Tyr48 sits midway along a helix of bacteriohemerythrin, the target here, with greasy Met45 one turn away and Arg49 and Arg52 close by. A 74-residue minibinder lays its second and third helices against this surface. The structures are modeled, so read every effect on binding as a prediction.

Target: MPVKFLWDLRYSVGDEVIDSQHRRLFDLGNEMQNIQLPEVARTIMNLYRHTREHFDTEEQHMKVIGYHELDQHRELHNGLISGLNSLIEKPVDSVAGLERLKKFVYDWIIDHILNHDKKYFEFSQEKIKRNVTISKEISQ

Starting binder: MSRYNRRLRRRFRRILRILKRIARRKGDDEALDLLDELEEFHEDTQKSGYTDEEISNEFRFFFNLLREIYFLLV

In silico complex, binder last:
């Protein structure tokens, strides 16, 4: 039974650009669940391009707000790319190989958004909340 | 740019040209589109701040993808 990425508000991190990129990754993950072997190269390239764009956007945002776990988050990103490279180090020429690739991508997208990007967004919101409180105190 | 990165870029471009010639001869427009997009992506990816690991992973991906496209052509 194919796995489907169903976007809903649980996956939102409250940033329009990041949410749009996450939705696009969900769309690519869904497309990937239905591909056959001749479509692997196109799909992997599209996935990599959008993943790279998303990681660059996210890391820049973390840098701007001073997220203290930026380096650790970059390591998660590098781990994903390294894992993808290991799975495609030889041509994907079997249904079993394709299914392993599909599962890797699905597991990564869900884990990354639910566990790591969401943690970052929660940090960002707490920082904004504290800054508003301090600003009100100074205005007194 | 390091000497290592320049050597990888030259190798990538050489293989890309070879695969484009093969794809043209076979009339495989999808492979040509993929190779053109990969070339454009490669040209756009010189970004300051990338670590040696990130650069290595990126070239690994480029060569892995060239291998996948070659597999489609044969």
């Amino acid at each position: 039974m194919p796995v489907k990425f169903l976007w809903d508000l649980r996956y939102s991190v409250g940033d329009e650009v990041i949410d749009s990129q996450h939705r696009r990754l969900f769309d690519l993950g869904n497309e990937m669940q239905n591909i056959q072997l001749p479509e692997v190269a196109r799909t992997i390239m599209n996935l990599y391009r959008h993943t790279r764009e998303h990681f660059d956007t996210e890391e820049q945002h973390m840098k701007v707000i001073g997220y203290h776990e930026l380096d650790q988050h970059r390591e998660l990103h590098n781990g994903l790319i390294s894992g993808l490279n290991s799975l495609i180090e030889k041509p994907v020429d079997s249904v079993a190989g394709l299914e392993r690739l599909k599962k890797f991508v699905y597991d990564w997208i869900i884990d990354h958004i639910l566990n790591h990007d969401k943690k970052y967004f929660e940090f960002s919101q707490e920082k904004i909340k504290r800054n508003v409180t301090i600003s009100k105190e100074i205005s007194q | 740019m390091s000497r290592y990165n320049r050597r990888l870029r030259r190798r990538f471009r050489r293989i890309l040209r070879i695969l484009k010639r093969i794809a043209r001869r076979k009339g495989d427009d999808e492979a040509l589109d993929l190779l053109d997009e990969l070339e454009e992506f490669h040209e756009d990816t010189q970004k300051s701040g990338y670590t040696d690991e990130e650069i290595s992973n990126e070239f690994r991906f480029f060569f892995n993808l060239l291998r996948e496209i070659y597999f489609l052509l044969v």

Each step makes mutations in the binder's baseline, the best design so far.

## Step 1: Two helices

Do D33T, L38E, L65I and F71L disrupt association with the target? Yes, the model predicts so. Binder Glu38 gains a salt bridge to target Arg49, but Ile65 shifts from target Ala41 to Ile44, and Leu71 loses the ring's packing on target Pro91 and Asp93. No single mutation can be blamed.

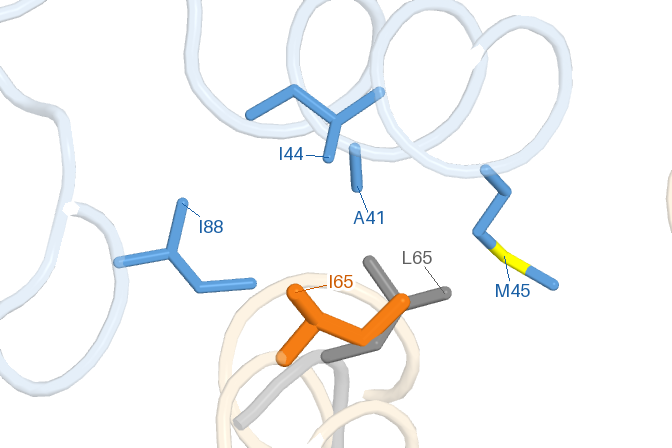
L65I near target Ala41, Ile44 and Met45, with the old side chain gray, the new orange and target residues blue. The close-ups each come from a single predicted structure, whose polar contacts are dashed; the text goes by what most predictions agree on, which may be fewer bonds.

## Step 2: Asn64, helix 3

What does N64I do to complex formation? It is predicted to change little. Hydrogen bonds to target Asn85 give way to packing there, while contact with target Ile88 persists, apparently an even trade.

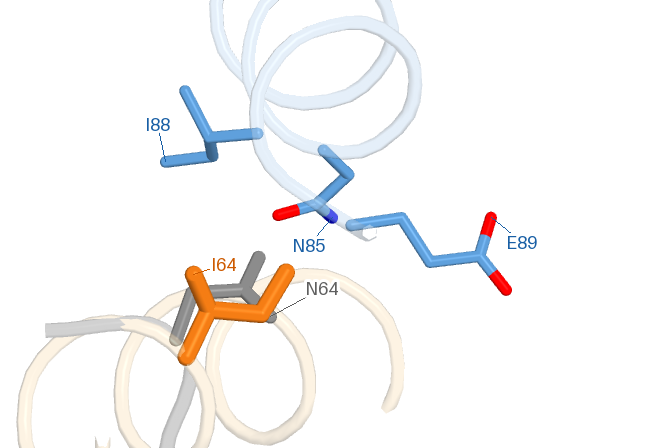
N64I near target Asn85, Ile88 and Glu89.

## Step 3: Arginines in helix 2

Do E30R and L38R tighten or loosen the modeled complex? They loosen it greatly. Binder position 30 loses its salt bridge to target Arg42, and binder Leu34 leaves target Ala41 and Met45. Positive charge probably suits this arginine-rich face poorly.

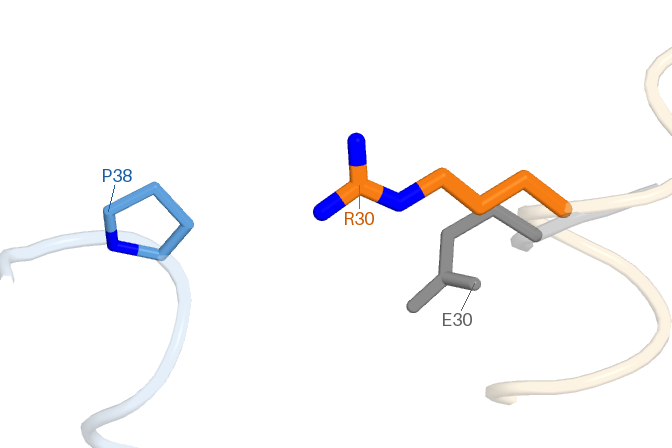
E30R near target Pro38, with the old binder overlaid on the new pose.

## Step 4: Leu65, helix 3

Does L65P disrupt association? Yes, in the prediction. Proline keeps target Met45 but exchanges Ala41 for Ile44. Lacking a backbone amide hydrogen, it may also distort the binder's helix.

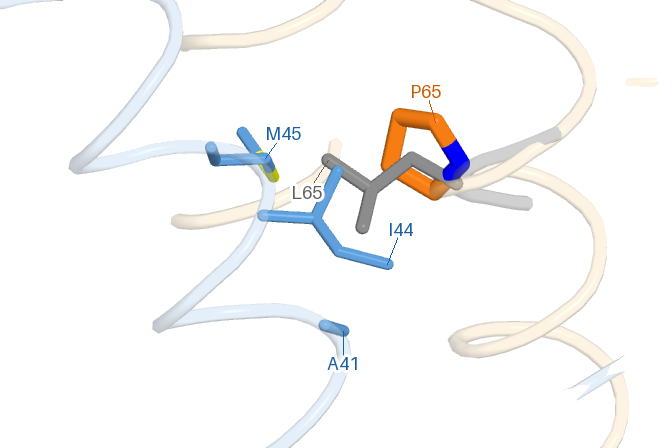
L65P near target Ala41, Ile44 and Met45.

## Step 5: Arg67, helix 3

How does R67S affect complex formation? The predicted effect is negligible. Serine gives up a hydrogen bond to the backbone of target Glu89, which therefore seems dispensable.

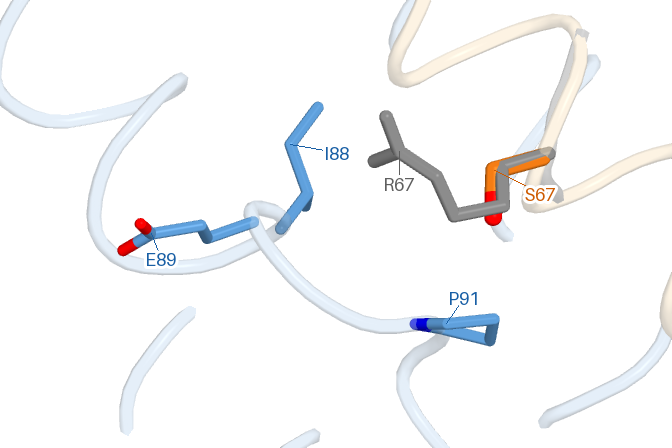
R67S near target Ile88, Glu89 and Pro91.

## Step 6: Helix 2 and the tail

In the model, do D44F and V74Q tighten or loosen the complex? They tighten it, and both enter the baseline. Neither original residue has a lasting target contact, nor does Gln74. Binder Phe44, however, lies against target Arg52, and binder Glu40 gains a salt bridge to target Arg49. Aromatic rings pair well with arginine, a plausible but unisolated contribution.

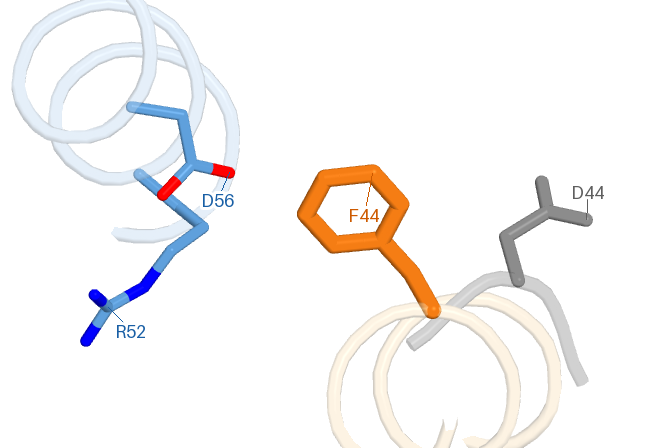
D44F near target Arg52 and Asp56.

## Step 7: Helix 2 and the following loop

Do E37Y and Y50L disrupt association? Yes, disruption is predicted. Binder Tyr37 reaches target Met45 and Asn46 but forfeits a salt bridge to Arg42. Binder Leu50 has no hydroxyl to hydrogen-bond with target Arg52 and Asp56. Either loss could matter.

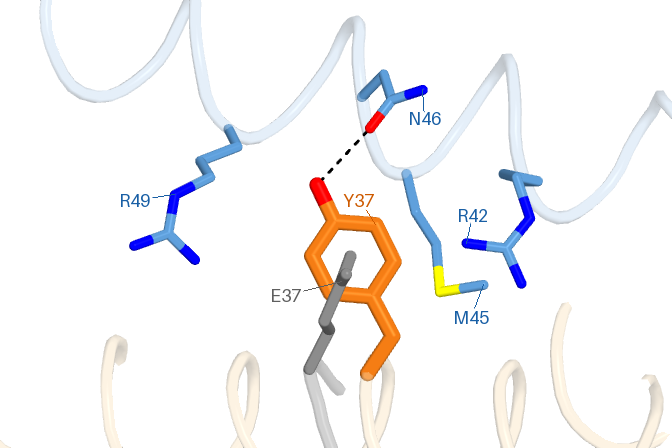
E37Y near target Arg42, Met45, Asn46 and Arg49.

## Step 8: Two glutamates

What happens to complex formation with E30L and E58D? It is predicted to stay much the same. Binder Leu30 exchanges the bridge to target Arg42 for packing on Pro38. In helix 3, binder Asp58 is shorter than glutamate yet still bonds with target Tyr48 and Arg52.

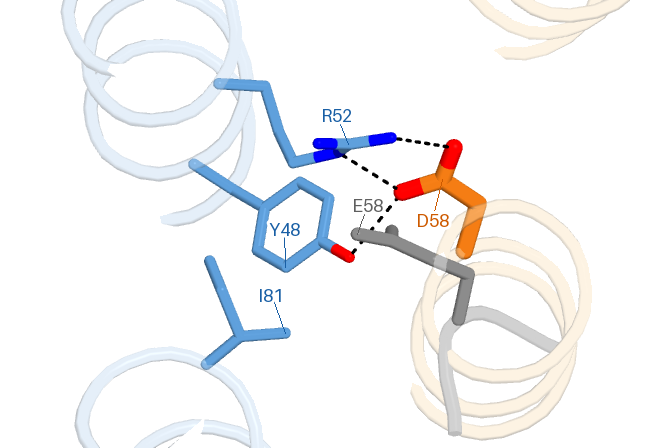
E58D near target Tyr48, Arg52 and Ile81.

## Step 9: Along helix 3

Do I55A, N57D, E58N and F71R tighten or loosen the modeled complex? They tighten it, and all are carried forward. Binder Asn58 hydrogen-bonds to target Tyr48 and Arg52 without needing a charge, and Arg71 adds a salt bridge to target Asp93. Binder Asp57 trades side-chain hydrogen bonds for packing on target Ile81, while position 55 stays out of contact. The credit belongs to the group.

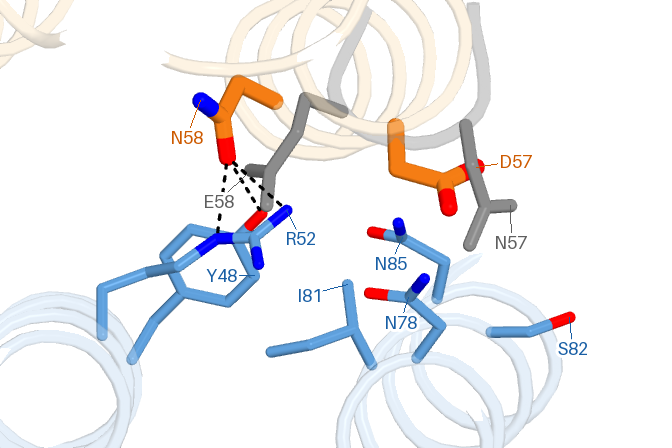
N57D and E58N near target Tyr48, Arg52, Ile81 and Asn85.

## Step 10: Glu68, helix 3

Does E68F disrupt association? No, predicted association is essentially unaffected. Where glutamate only grazes the target, the ring meets its Leu37, Val40, Ala41, Pro91 and Val92. Losses elsewhere, including binder Leu65's contact with target Met45, may offset this.

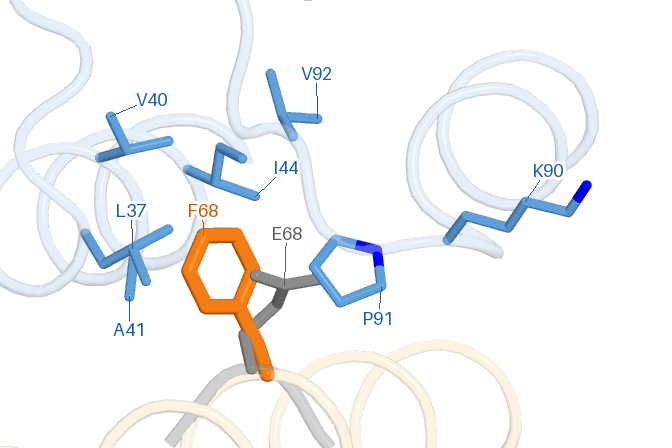
E68F near target Leu37, Val40, Ala41, Pro91 and Val92.

## Step 11: The middle of the interface

How do F41Q, N58V, F61W and N64R affect complex formation? It is predicted to be strongly disfavoured. Binder positions 41 and 61 stop packing on target Tyr48, and Val58 touches it but cannot hydrogen-bond. The binder shifts, and Arg64's bonds to the target backbone evidently cannot compensate.

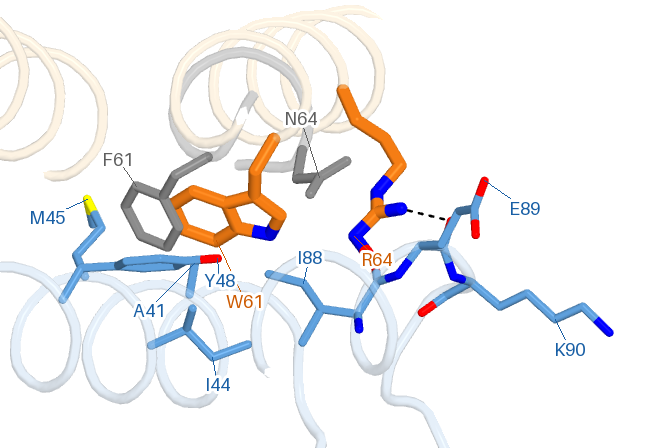
F61W and N64R near target Met45, Tyr48, Ile88 and Glu89.

## Step 12: Lysines in both helices

In the model, do L34K and N58K tighten or loosen the complex? They loosen it sharply. Binder position 34 loses target Ala41 and Met45, and position 58 loses its hydrogen bonds to target Tyr48 and Arg52. Both lysines lie near target arginines, so repulsion is plausible.

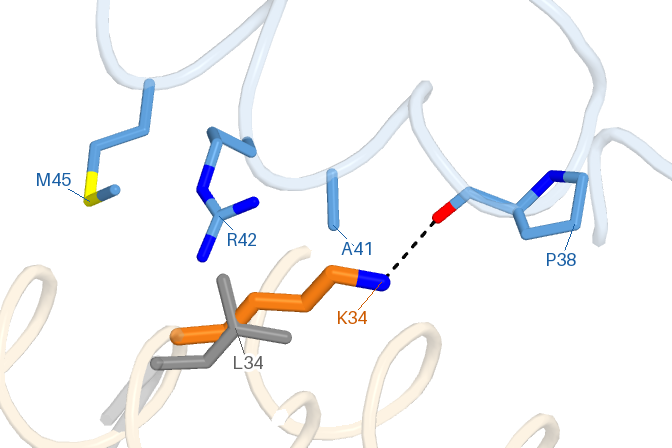
L34K near target Pro38, Ala41, Arg42 and Met45.

## Step 13: Three glutamates and a leucine

Do E30K, L34V, E37A and E54L disrupt association? Yes, severely, according to the model. Two binder salt bridges to target Arg42 vanish, as does one from position 54 to target Arg74, and the smaller Val34 packs only against target Pro38. Binder Lys30's new bridge to target Glu39 appears insufficient.

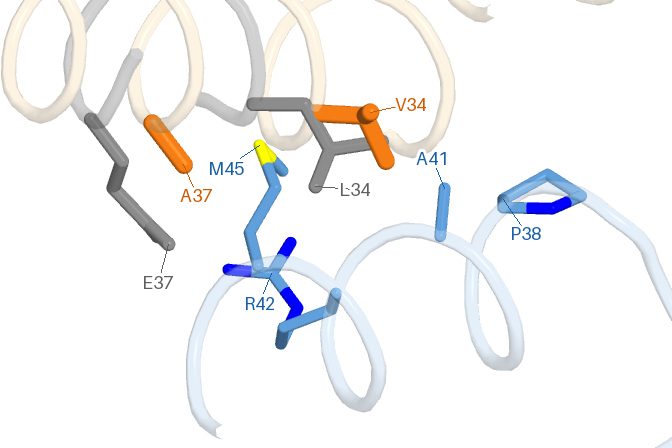
L34V and E37A near target Pro38, Ala41, Arg42 and Met45.

## Step 14: Arg71, helix 3

What does R71Y do to complex formation? Little change is predicted. Tyrosine keeps target Pro91 and packs against Asp93 in place of the salt bridge, suggesting that charge is optional here.

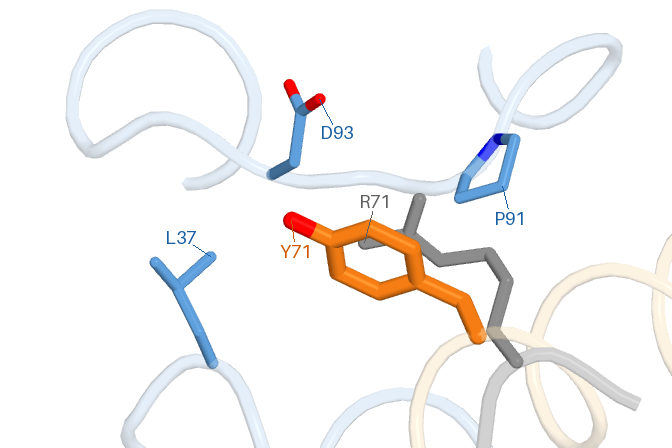
R71Y near target Leu37, Pro91 and Asp93.

## Step 15: Back to Leu65

Does L65F tighten or loosen the modeled complex? It tightens it and joins the baseline. The target partners remain Ala41 and Met45, so the contacts alone do not explain the gain. The larger ring may cover this nonpolar patch more fully.

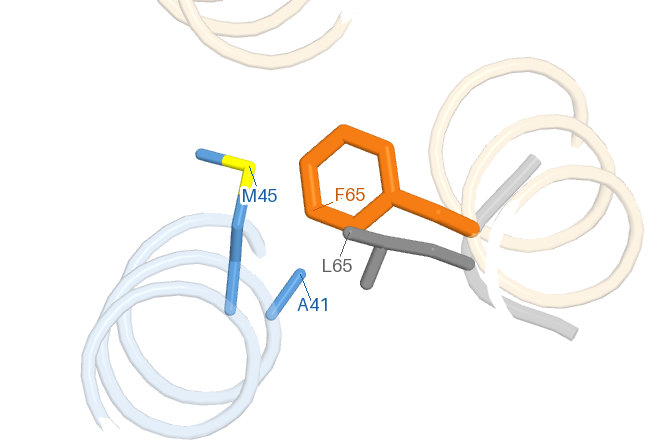
L65F near target Ala41 and Met45.

## Step 16: Along helix 2

Do L34I, E37D, L38I and E40K disrupt association? No, the prediction hardly moves. The binder's isoleucines retain target Pro38 and Met45, and Asp37 keeps the bridge to target Arg42. Binder Lys40 drops the bridge to target Arg49 at no evident net cost.

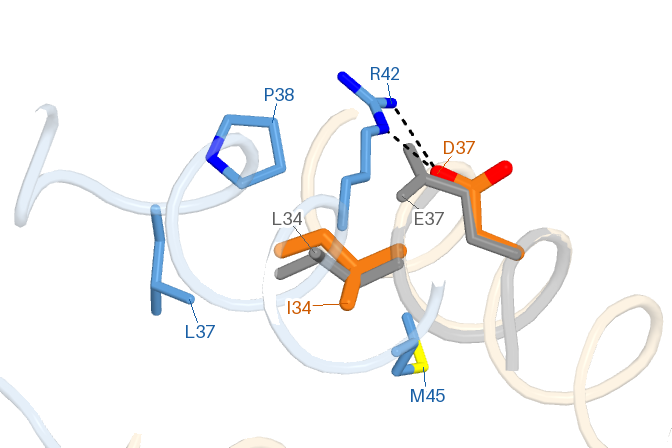
E37D and L34I near target Pro38, Arg42 and Met45, with the old binder overlaid on the new pose.

## Step 17: Two phenylalanines

How do F41Q and F61H affect complex formation? The model strongly disfavours it. Binder Gln41 hydrogen-bonds to the backbone of target Met45 but gives up the ring's packing on Tyr48 and Arg52. Binder His61 keeps target Met45 and Tyr48 but loses Ile88.

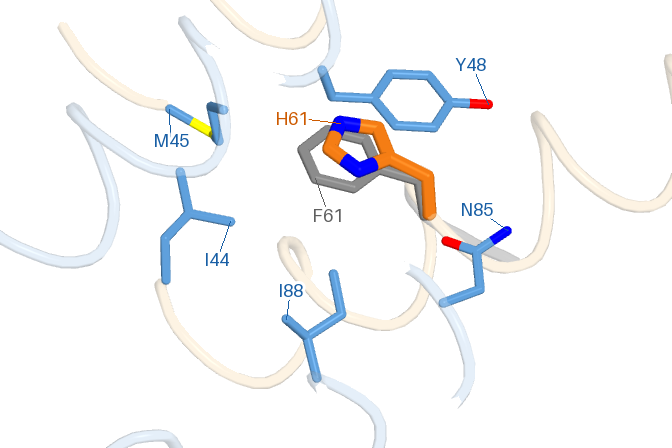
F61H near target Met45, Tyr48 and Ile88.

## Step 18: Phe61, helix 3

Does F61H alone tighten or loosen the modeled complex? It loosens it greatly, though the binder's placement is too uncertain to assign new contacts. Phenylalanine spans target Met45, Tyr48 and Ile88, and a smaller, polar ring presumably fits these greasy surroundings poorly.

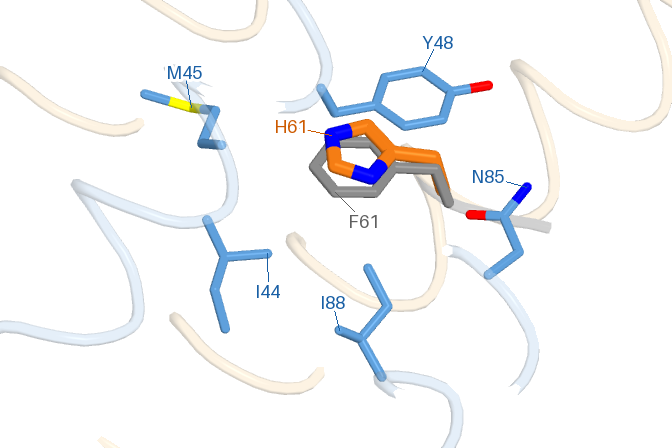
F61H with target Ile44, Met45, Tyr48, Asn85 and Ile88.

## Step 19: Across both helices

Do E30R, F41V, E54A and E68R disrupt association? Yes, heavy disruption is predicted. Binder Val41 keeps target Arg49 but loses Tyr48 and Arg52, while Ala54 cannot bond with target Arg74 or Asn78. The new arginines touch target Leu37 and Pro91, apparently without making up the difference.

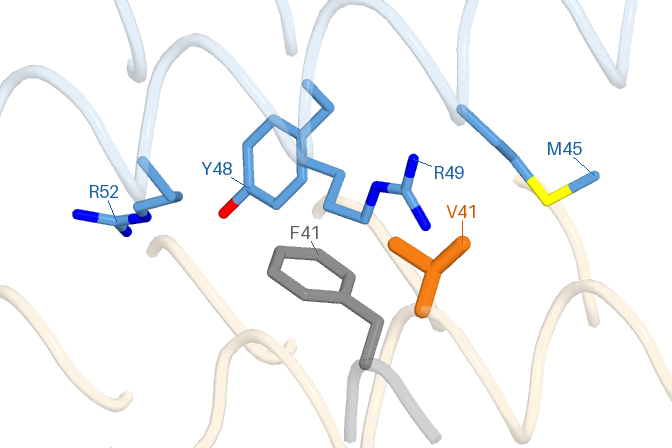
F41V near target Met45, Tyr48, Arg49 and Arg52.

## The resulting binder

The best design comes from step 15 and carries D44F, I55A, N57D, E58N, L65F, F71R and V74Q. It is predicted to bind far better than the starting binder, with a confidently modeled interface.

Final binder: MSRYNRRLRRRFRRILRILKRIARRKGDDEALDLLDELEEFHEFTQKSGYTDEEASDNFRFFFNFLREIYRLLQ

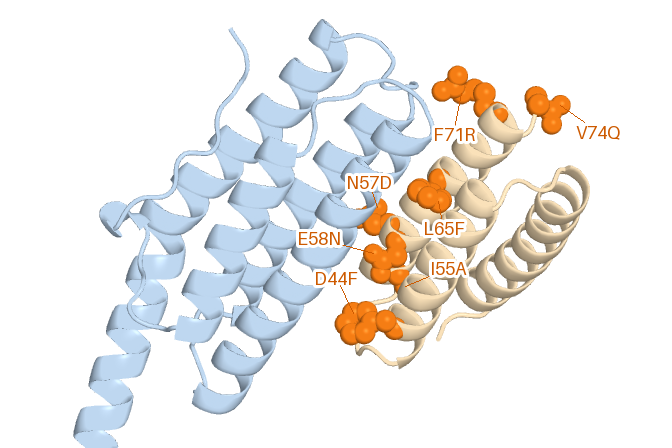
The final complex, with the target pale blue, the binder pale orange and side chains that differ from the start as orange spheres.

## What this target wants

The predictions favor an aromatic core: binder Phe61 against target Met45, Tyr48 and Ile88, Phe65 over target Ala41 and Met45, and Phe41 against target Tyr48, Arg49 and Arg52. Single mutations support positions 61 and 65, whereas the case for 41 rests on combinations.

Around that core, combined mutations point to leucine or isoleucine at binder position 34, acids at 37 and 54 for target Arg42 and Arg74, Tyr50 for target Asp56, and asparagine or an acid at 58 to hydrogen-bond with target Tyr48. Binder positions 64, 67, 68 and 71 tolerate the single changes tried.

The predictions argue against histidine at binder position 61, proline at 65, and designs that remove the ring at 41 or add positive charge at 30, 34 or 58, near the target's arginines.